# Nanobody mutations against a putative pterin-4-alpha-carbinolamine dehydratase

Target, from Sphingomonadales (possibly one domain of the protein): MVERLSELDRDEALDGLTEWDWDESRDAISRRFVFADFNEAFGFMTRVALLAEKADHHPEWSNVWNRVDIVLTTHDAGGLSARDIDMAEAIDALVG

Starting nanobody: EVQLVESGGGLVQAGGSLRLSCVASGITVSQHAMAWYRQPPGNERDWVATIGLFTTKYADSVKGRFTVSRDNAKNTLYLQMNSLEPEDTATYYCWDMQNDIWGQGTLVTVSS

A model of the two together, with the target as the first chain:
Amino acid sequence: MVERLSELDRDEALDGLTEWDWDESRDAISRRFVFADFNEAFGFMTRVALLAEKADHHPEWSNVWNRVDIVLTTHDAGGLSARDIDMAEAIDALVG
Amino acid sequence: EVQLVESGGGLVQAGGSLRLSCVASGITVSQHAMAWYRQPPGNERDWVATIGLFTTKYADSVKGRFTVSRDNAKNTLYLQMNSLEPEDTATYYCWDMQNDIWGQGTLVTVSS
């Protein structure tokens, strides 16, 4: 069972996720990725899909041409959980 | 915050070469899709080249003559321009596609 992060734990985790924006109303984080073209964007999405499958934790996301928008939150925790933080870190590693 | 500064432009004879630099601060160039555009006098900006995480693409008009590259240690994007033609005369801009930030440009004039 995964729990919603406390305010203190959330703030600490977000200090390490400087490229992700926190949406207080949803208690979710989001990041926009812009690639050279659709081939790069789709390749990135494929890698994120494999990460999501392995973690059994899937993002809300969309793609338009070379742009991928990703939103992470944990529905059954009612907000941001450690699973979202771990996923955000894994996704960041794909582009860095 | 994010800043891109182009340099290396100037006057060059047709057939000559120049290397343009785009020095970045506030970002890590290796992590962003970046592009070169150029604006000929009195015209709109035209795409020149794009360098992504894994791919590099060029406009047909510059293929084989121009090469885009990065130097991660200097956080710098380069455009090597060879076999320059008068039609290459333009102000050249680098673009951080991730943040939608443009540099101020560097003027290249190719004389016949």

The site on the target comprised strand residues Arg31 to Val34, loop residues Glu19, Phe35, Ala36, Asp37 and Asn66, and helix residues Glu40, Gly43, Phe44, Arg47, Leu94 and Val95. Numbering is sequential along each chain and follows no antibody scheme.

All structures and outcomes here were predicted by a model, and none came from experiment. Each candidate carried mutations in the nanobody and was compared with the baseline, the best design up to that point.

## Val50 and Ile55

Valine in place of Thr50 and isoleucine in place of Thr55, both in CDR2, gave a predicted loss against the starting design. Thr50 had packed on the target's Ala36, while Thr55 had hydrogen-bonded to its Glu40 through both backbone and side chain. Each mutation removed a hydroxyl, but the candidate could not be placed reliably, so the cause remained unclear.

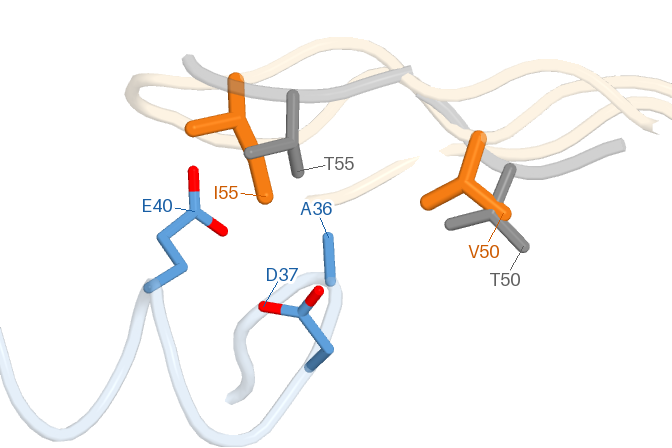
Valine in place of Thr50 and isoleucine in place of Thr55 near Ala36, Asp37 and Glu40, with old side chains gray, new ones orange and target residues blue. These views use one predicted model apiece and draw its polar contacts as dashes; the text follows the consensus of the predictions, so the two can differ.

## Trp54 and Ser97

Tryptophan in place of Phe54 (CDR2), with serine in place of Met97 (CDR3), also brought a predicted loss. Phe54 had rested against the target's Glu40 and made a backbone hydrogen bond to it. Met97 had only brushed target Val34, Phe35, Ala36 and Asn66. No dependable pose emerged to show whether the larger ring or the shorter, polar serine mattered.

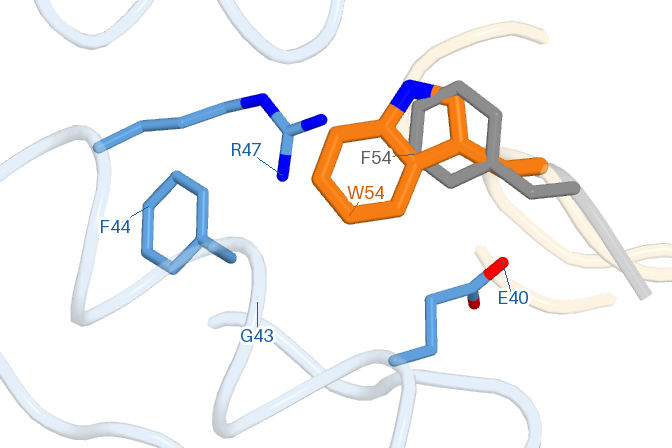
Tryptophan in place of Phe54, with target Glu40, Gly43, Phe44 and Arg47.

## His54 and Arg55

With histidine in place of Phe54 and arginine in place of Thr55, the prediction was essentially unchanged, and the baseline stayed. Both positions kept their backbone hydrogen bonds to target Glu40. Arg55 formed a salt bridge with target Asp37 and packed along Asp37, Asn39 and Glu40, suiting this acidic patch. However, the phenyl ring's packing and the threonine's side-chain bond were gone, so the effects may have cancelled.

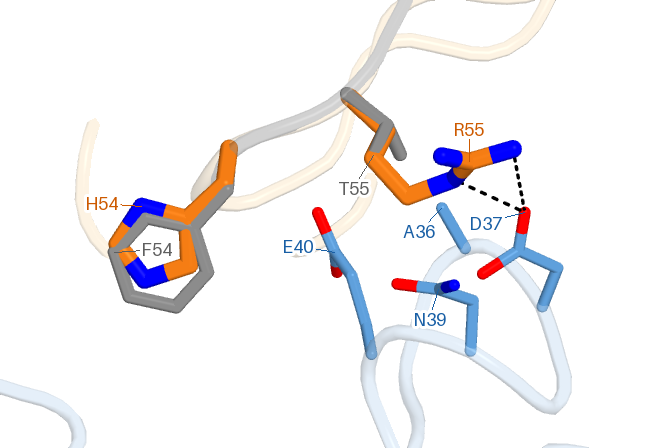
Histidine in place of Phe54 and arginine in place of Thr55, with target Ala36, Asp37, Asn39 and Glu40.

## Ser33 and Tyr54

Serine in place of Ala33 (CDR1) and tyrosine in place of Phe54 led to a predicted loss. The pose became uncertain. Each mutation added a hydroxyl to a nonpolar side chain that had packed on the target, Ala33 on Phe35 and Phe54 on Glu40. Burying a hydroxyl without a partner is costly, which may have applied to either.

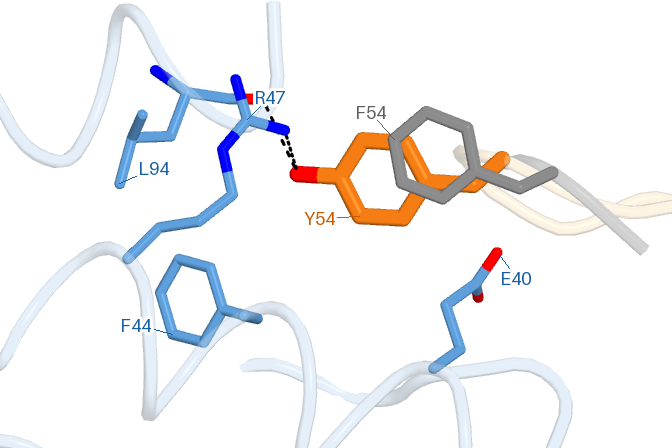
Tyrosine in place of Phe54, with target Glu40, Phe44, Arg47 and Leu94.

## Trp54 and Ile55

Tryptophan in place of Phe54, together with isoleucine in place of Thr55, produced a predicted gain and became the baseline. The larger ring reached beyond target Glu40 to Phe44 and Arg47 on the same helix. Ile55 traded the threonine's side-chain hydrogen bond for packing on target Ala36 and Glu40, and both backbone bonds to Glu40 survived. Broader nonpolar contact probably helped. Each mutation had already appeared in a losing pair, so its value apparently depended on what accompanied it.

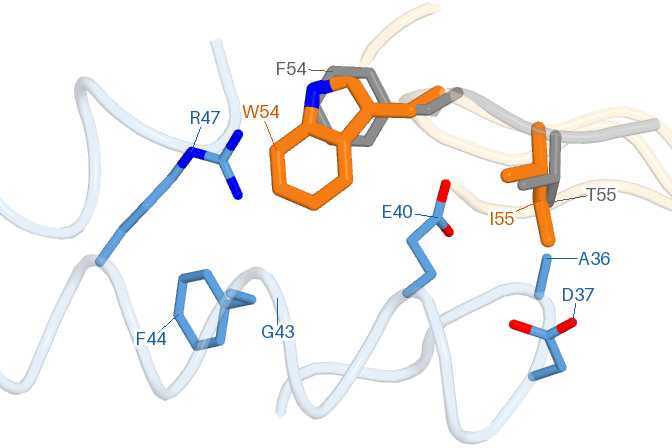
Tryptophan in place of Phe54 and isoleucine in place of Thr55, with target Ala36, Glu40, Phe44 and Arg47.

## Phe50 and Tyr98

Phenylalanine in place of Thr50 and tyrosine in place of Gln98 (CDR3) caused a large predicted loss. Thr50 had sat against target Ala36. Gln98 had hydrogen-bonded to the backbone of target Arg32 and Val34 and packed on Val34. Either ring may have been too bulky, though no reliable pose was available to confirm this.

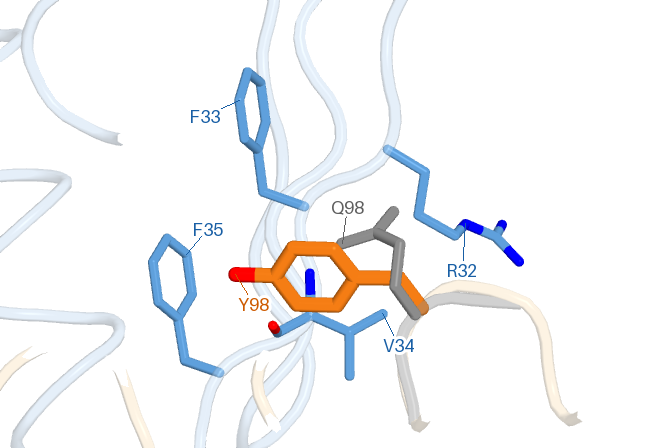
Tyrosine in place of Gln98, laid onto the baseline pose beside target Arg32 to Phe35.

## Ile52 and Leu57

A large predicted loss followed isoleucine in place of Gly52 and leucine in place of Lys57, both in CDR2. The model found no convincing arrangement. Gly52 had lain just within reach of target Ala36 and Glu40, where a branched side chain might crowd the loop. Leucine also could not reproduce the salt bridge from Lys57 to target Asp37.

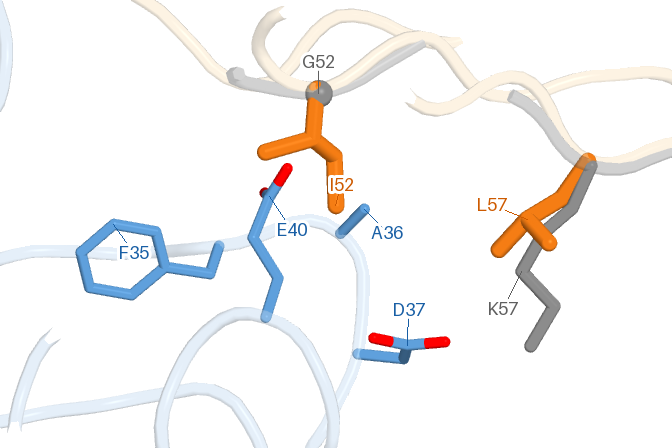
Isoleucine in place of Gly52 and leucine in place of Lys57, laid onto the baseline pose near target Ala36, Asp37 and Glu40.

## Asn31 and Asp50

Asparagine in place of Gln31 (CDR1), with aspartate in place of Thr50, resulted in a large predicted loss. Gln31 had only grazed target Val95 and Gly96. The pose was unresolved, but aspartate is the likelier suspect: it put a negative charge where threonine had packed on target Ala36, next to the acidic Asp37.

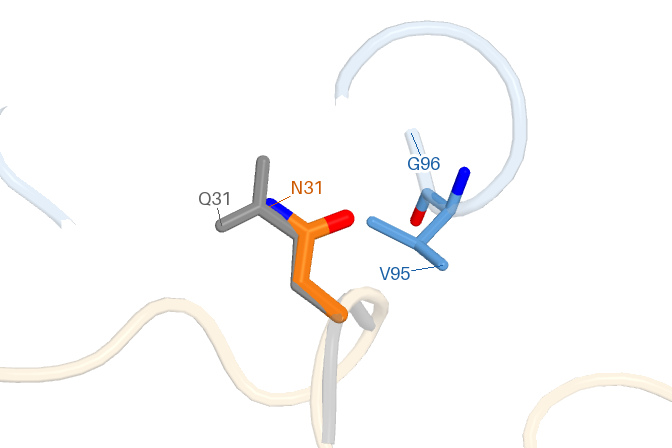
Asparagine in place of Gln31, laid onto the baseline pose near target Val95 and Gly96.

## Asn52 and Glu53

For asparagine in place of Gly52 and glutamate in place of Leu53 (CDR2), the predicted loss was large. Leu53 had packed on the target's hydrophobic Phe35 and Val95, with a backbone hydrogen bond to Glu40. A carboxylate would suit neither those nonpolar partners nor the nearby acid, and asparagine may have crowded position 52. Neither idea could be checked against a trustworthy pose.

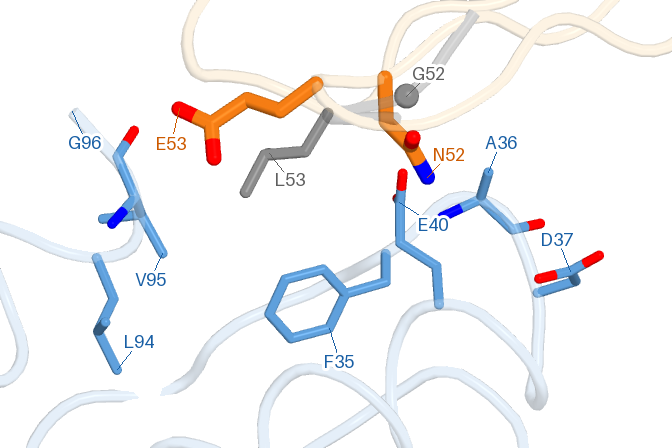
Asparagine in place of Gly52 and glutamate in place of Leu53, laid onto the baseline pose near target Phe35, Glu40 and Val95.

## His52 and His55

Histidine in place of both Gly52 and Ile55 gave a large predicted loss. The complex had no settled pose. Ile55 had packed on target Ala36 and Glu40, the same residues that Gly52 skimmed, so two polar rings may have overfilled that space.

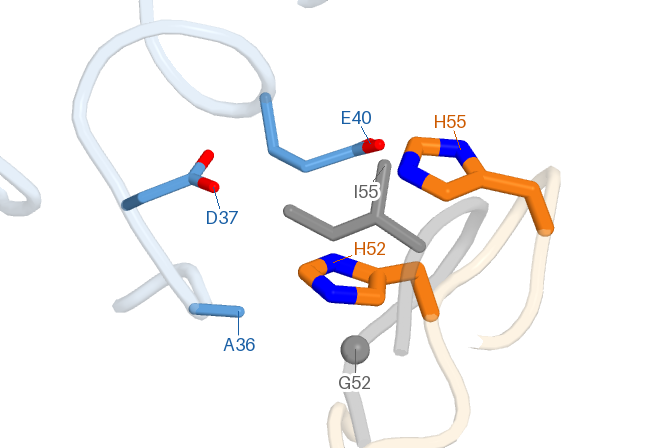
Histidine in place of Gly52 and Ile55, with target Ala36, Asp37 and Glu40.

## Leu52 and Thr53

Leucine in place of Gly52 and threonine in place of Leu53 came out as a large predicted loss. Again the placement was uncertain. Threonine offered less nonpolar surface to target Phe35 and Val95, while leucine added bulk near target Ala36 and Glu40. Polar and nonpolar replacements for Gly52 had both fared badly, suggesting a need for space or for glycine's backbone flexibility.

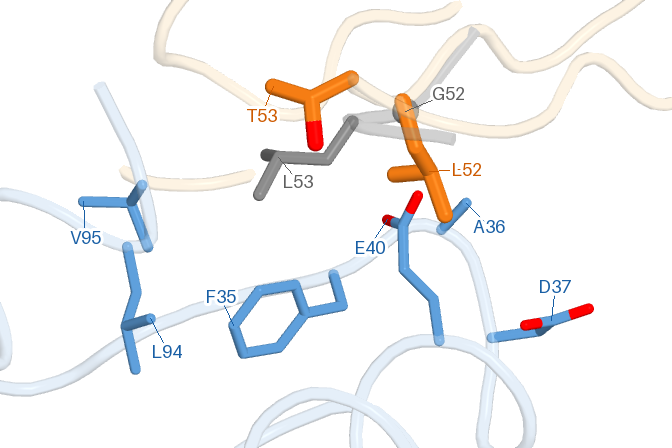
Leucine in place of Gly52 and threonine in place of Leu53, laid onto the baseline pose near target Phe35, Ala36, Glu40 and Val95.

## Ile53 and Leu98

Isoleucine in place of Leu53 and leucine in place of Gln98 yielded a predicted gain, and both were carried forward. Ile53 kept the packing on target Phe35 and Val95 and the backbone bond to Glu40. Leu98 gave up glutamine's hydrogen bonds and packed on target Arg32 and Val34.

CDR1 also engaged more closely. The nanobody's Gln31 hydrogen-bonded to the target's Arg31, and its Ala33 both packed on target Val34 and formed a backbone-to-backbone hydrogen bond with it. The pair may have let the nanobody settle against the strand, although neither mutation was tested alone.

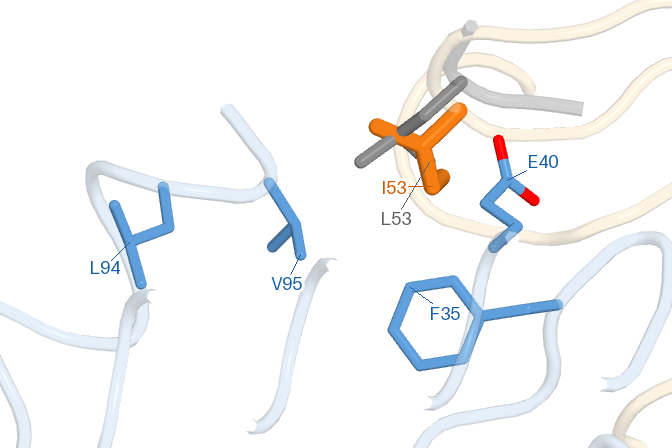
Isoleucine in place of Leu53, with target Phe35, Glu40, Leu94 and Val95.

## Arg31 and Val33

Arginine in place of Gln31 and valine in place of Ala33 incurred a large predicted loss. No credible pose remained. The new arginine may have been repelled by the target's own Arg31, glutamine's former partner. Valine may have been too large where Ala33 had packed on target Val34 and Phe35, close enough for the backbones to bond.

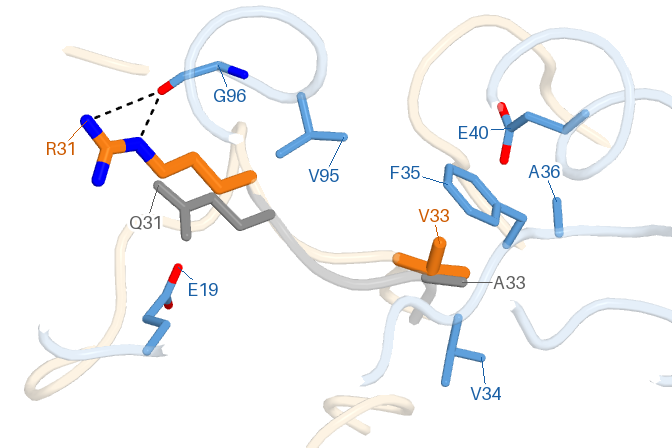
Arginine in place of Gln31 and valine in place of Ala33, with target Glu19, Val34, Phe35 and Val95.

## Tyr32 and Val50

A predicted gain came from tyrosine in place of His32 (CDR1) and valine in place of Thr50, making this the new baseline. His32 had made only marginal contact with target Val34, whereas Tyr32 packed on it and hydrogen-bonded to target Glu19 and Arg31. Val50, similar in shape to threonine, still packed on target Ala36. Target Val34 also gained packing from Met97 and lost it from Ala33. The new contacts pointed toward tyrosine as the main contributor, without isolating it.

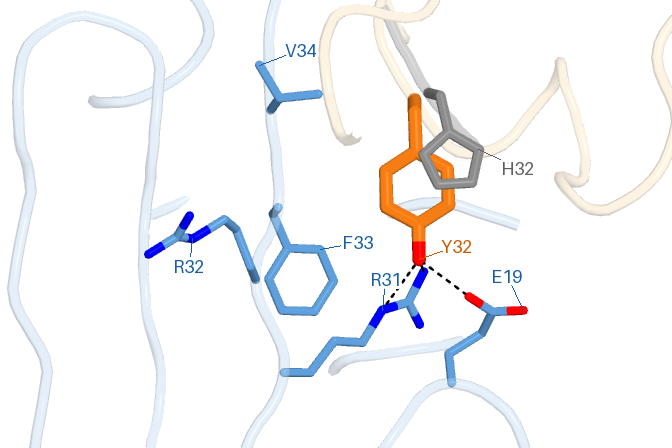
Tyrosine in place of His32, with target Glu19, Arg31 and Val34.

## Phe32 and Thr98

Phenylalanine in place of Tyr32, with threonine in place of Leu98, produced a large predicted loss. Lacking the hydroxyl, Phe32 held no steady contact with the target. The shorter Thr98 packed on target Val34 but no longer on Arg32. The nanobody also lost Gln31's bond to target Arg31, along with Ala33's backbone bond and Met97's packing at target Val34, suggesting that its hold on the whole strand had loosened.

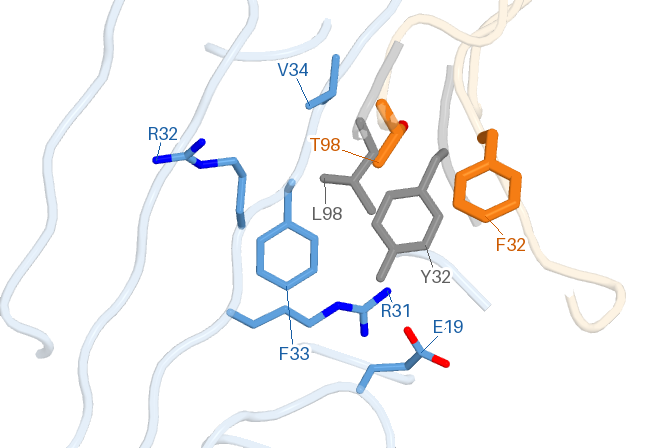
Phenylalanine in place of Tyr32 and threonine in place of Leu98, with target Glu19 and Arg31 to Val34.

## Trp30 and Phe32

Tryptophan in place of Ser30 (CDR1) and phenylalanine in place of Tyr32 amounted to a predicted loss. Ser30 had lightly touched target Val95, and Trp30 found no lasting partner. Phe32 only brushed target Val34, without the bonds to Glu19 and Arg31. Both Phe32 candidates thus suggested that the hydroxyl anchored the ring. The milder loss here hinted that Leu98 mattered too.

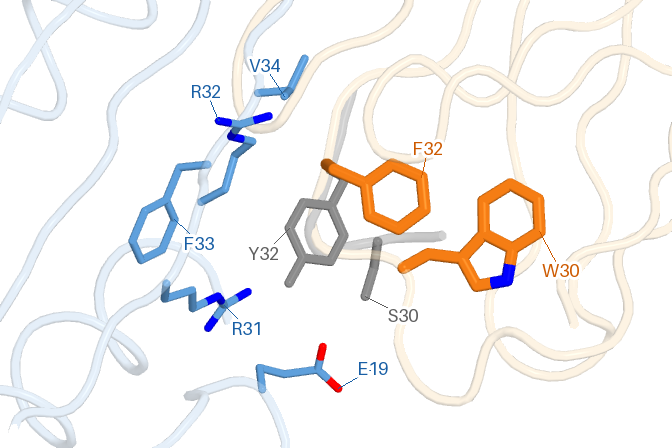
Tryptophan in place of Ser30 and phenylalanine in place of Tyr32, with target Glu19, Arg31 and Val34.

## Lys28 and Thr55

Lysine in place of Thr28 (CDR1) and threonine in place of Ile55 gave a predicted loss. Thr28 had been at the fringe of target Glu19, and Lys28 made no stable contact despite its complementary charge. Thr55 regained its side-chain bond to target Glu40 but gave up packing on Ala36 and Glu40, possibly a poor trade in this setting. Meanwhile, Ala33 resumed packing on target Val34 and Tyr32 stopped.

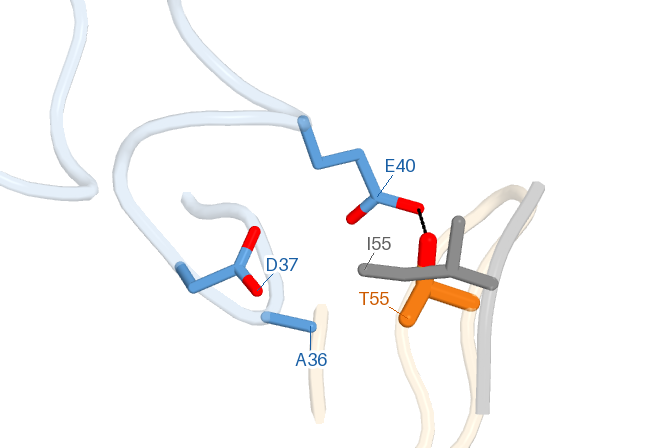
Threonine in place of Ile55, with target Ala36, Asp37 and Glu40.

## Val52 and Pro55

With valine in place of Gly52 and proline in place of Ile55, the predicted loss was large. The nanobody could not be positioned with confidence. Proline lacks the amide hydrogen that Ile55 presumably donated to target Glu40, and valine again added bulk near target Ala36 and Glu40.

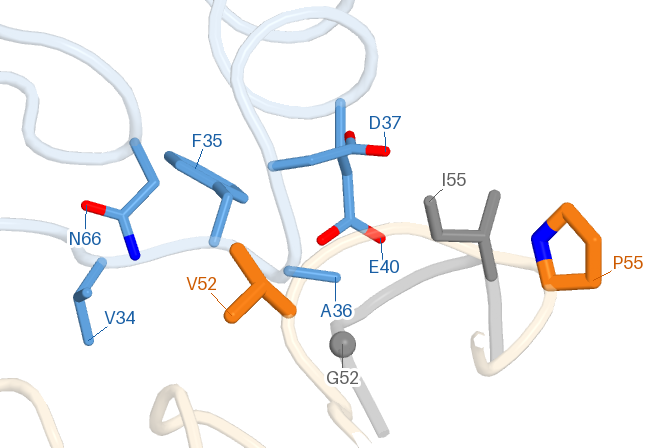
Valine in place of Gly52 and proline in place of Ile55, laid onto the baseline pose near target Ala36, Asp37 and Glu40.

## The resulting design

The best design carried Tyr32, Val50, Ile53, Trp54, Ile55 and Leu98. It showed a large predicted gain over the start, with a confidently modelled interface.

Final nanobody: EVQLVESGGGLVQAGGSLRLSCVASGITVSQYAMAWYRQPPGNERDWVAVIGIWITKYADSVKGRFTVSRDNAKNTLYLQMNSLEPEDTATYYCWDMLNDIWGQGTLVTVSS

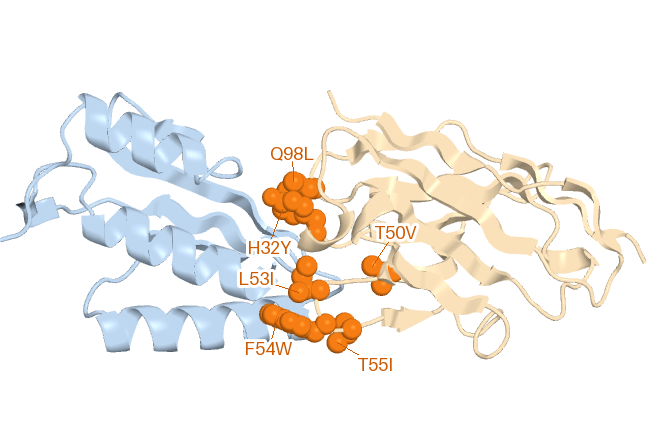
The whole final complex, with the target pale blue, the nanobody pale orange and side chains that differ from the start as orange spheres.

## What the target wants from a binder

The predictions favored a CDR2 whose backbone at positions 53 to 55 hydrogen-bonded to target Glu40, surrounded by nonpolar side chains. These were an aliphatic residue at 53 for target Phe35 and Val95, tryptophan at 54 reaching Phe44 and Arg47, and isoleucine at 55 and a compact valine at 50 against Ala36. Lys57 supplied a positive charge for target Asp37.

Along the target's strand, they favored Gln31 bonding to target Arg31, and Tyr32 bonding to target Glu19 and Arg31. A small Ala33 packed on target Phe35 and paired its backbone with Val34, which the nonpolar Met97 and Leu98 also covered.

They disfavored every replacement tried for Gly52, acids at 50 or 53, rings at 50 or 98, proline at 55, anything larger than alanine at 33, and removal of the Tyr32 hydroxyl. Because mutations always came in pairs, these single-position preferences remain inferences.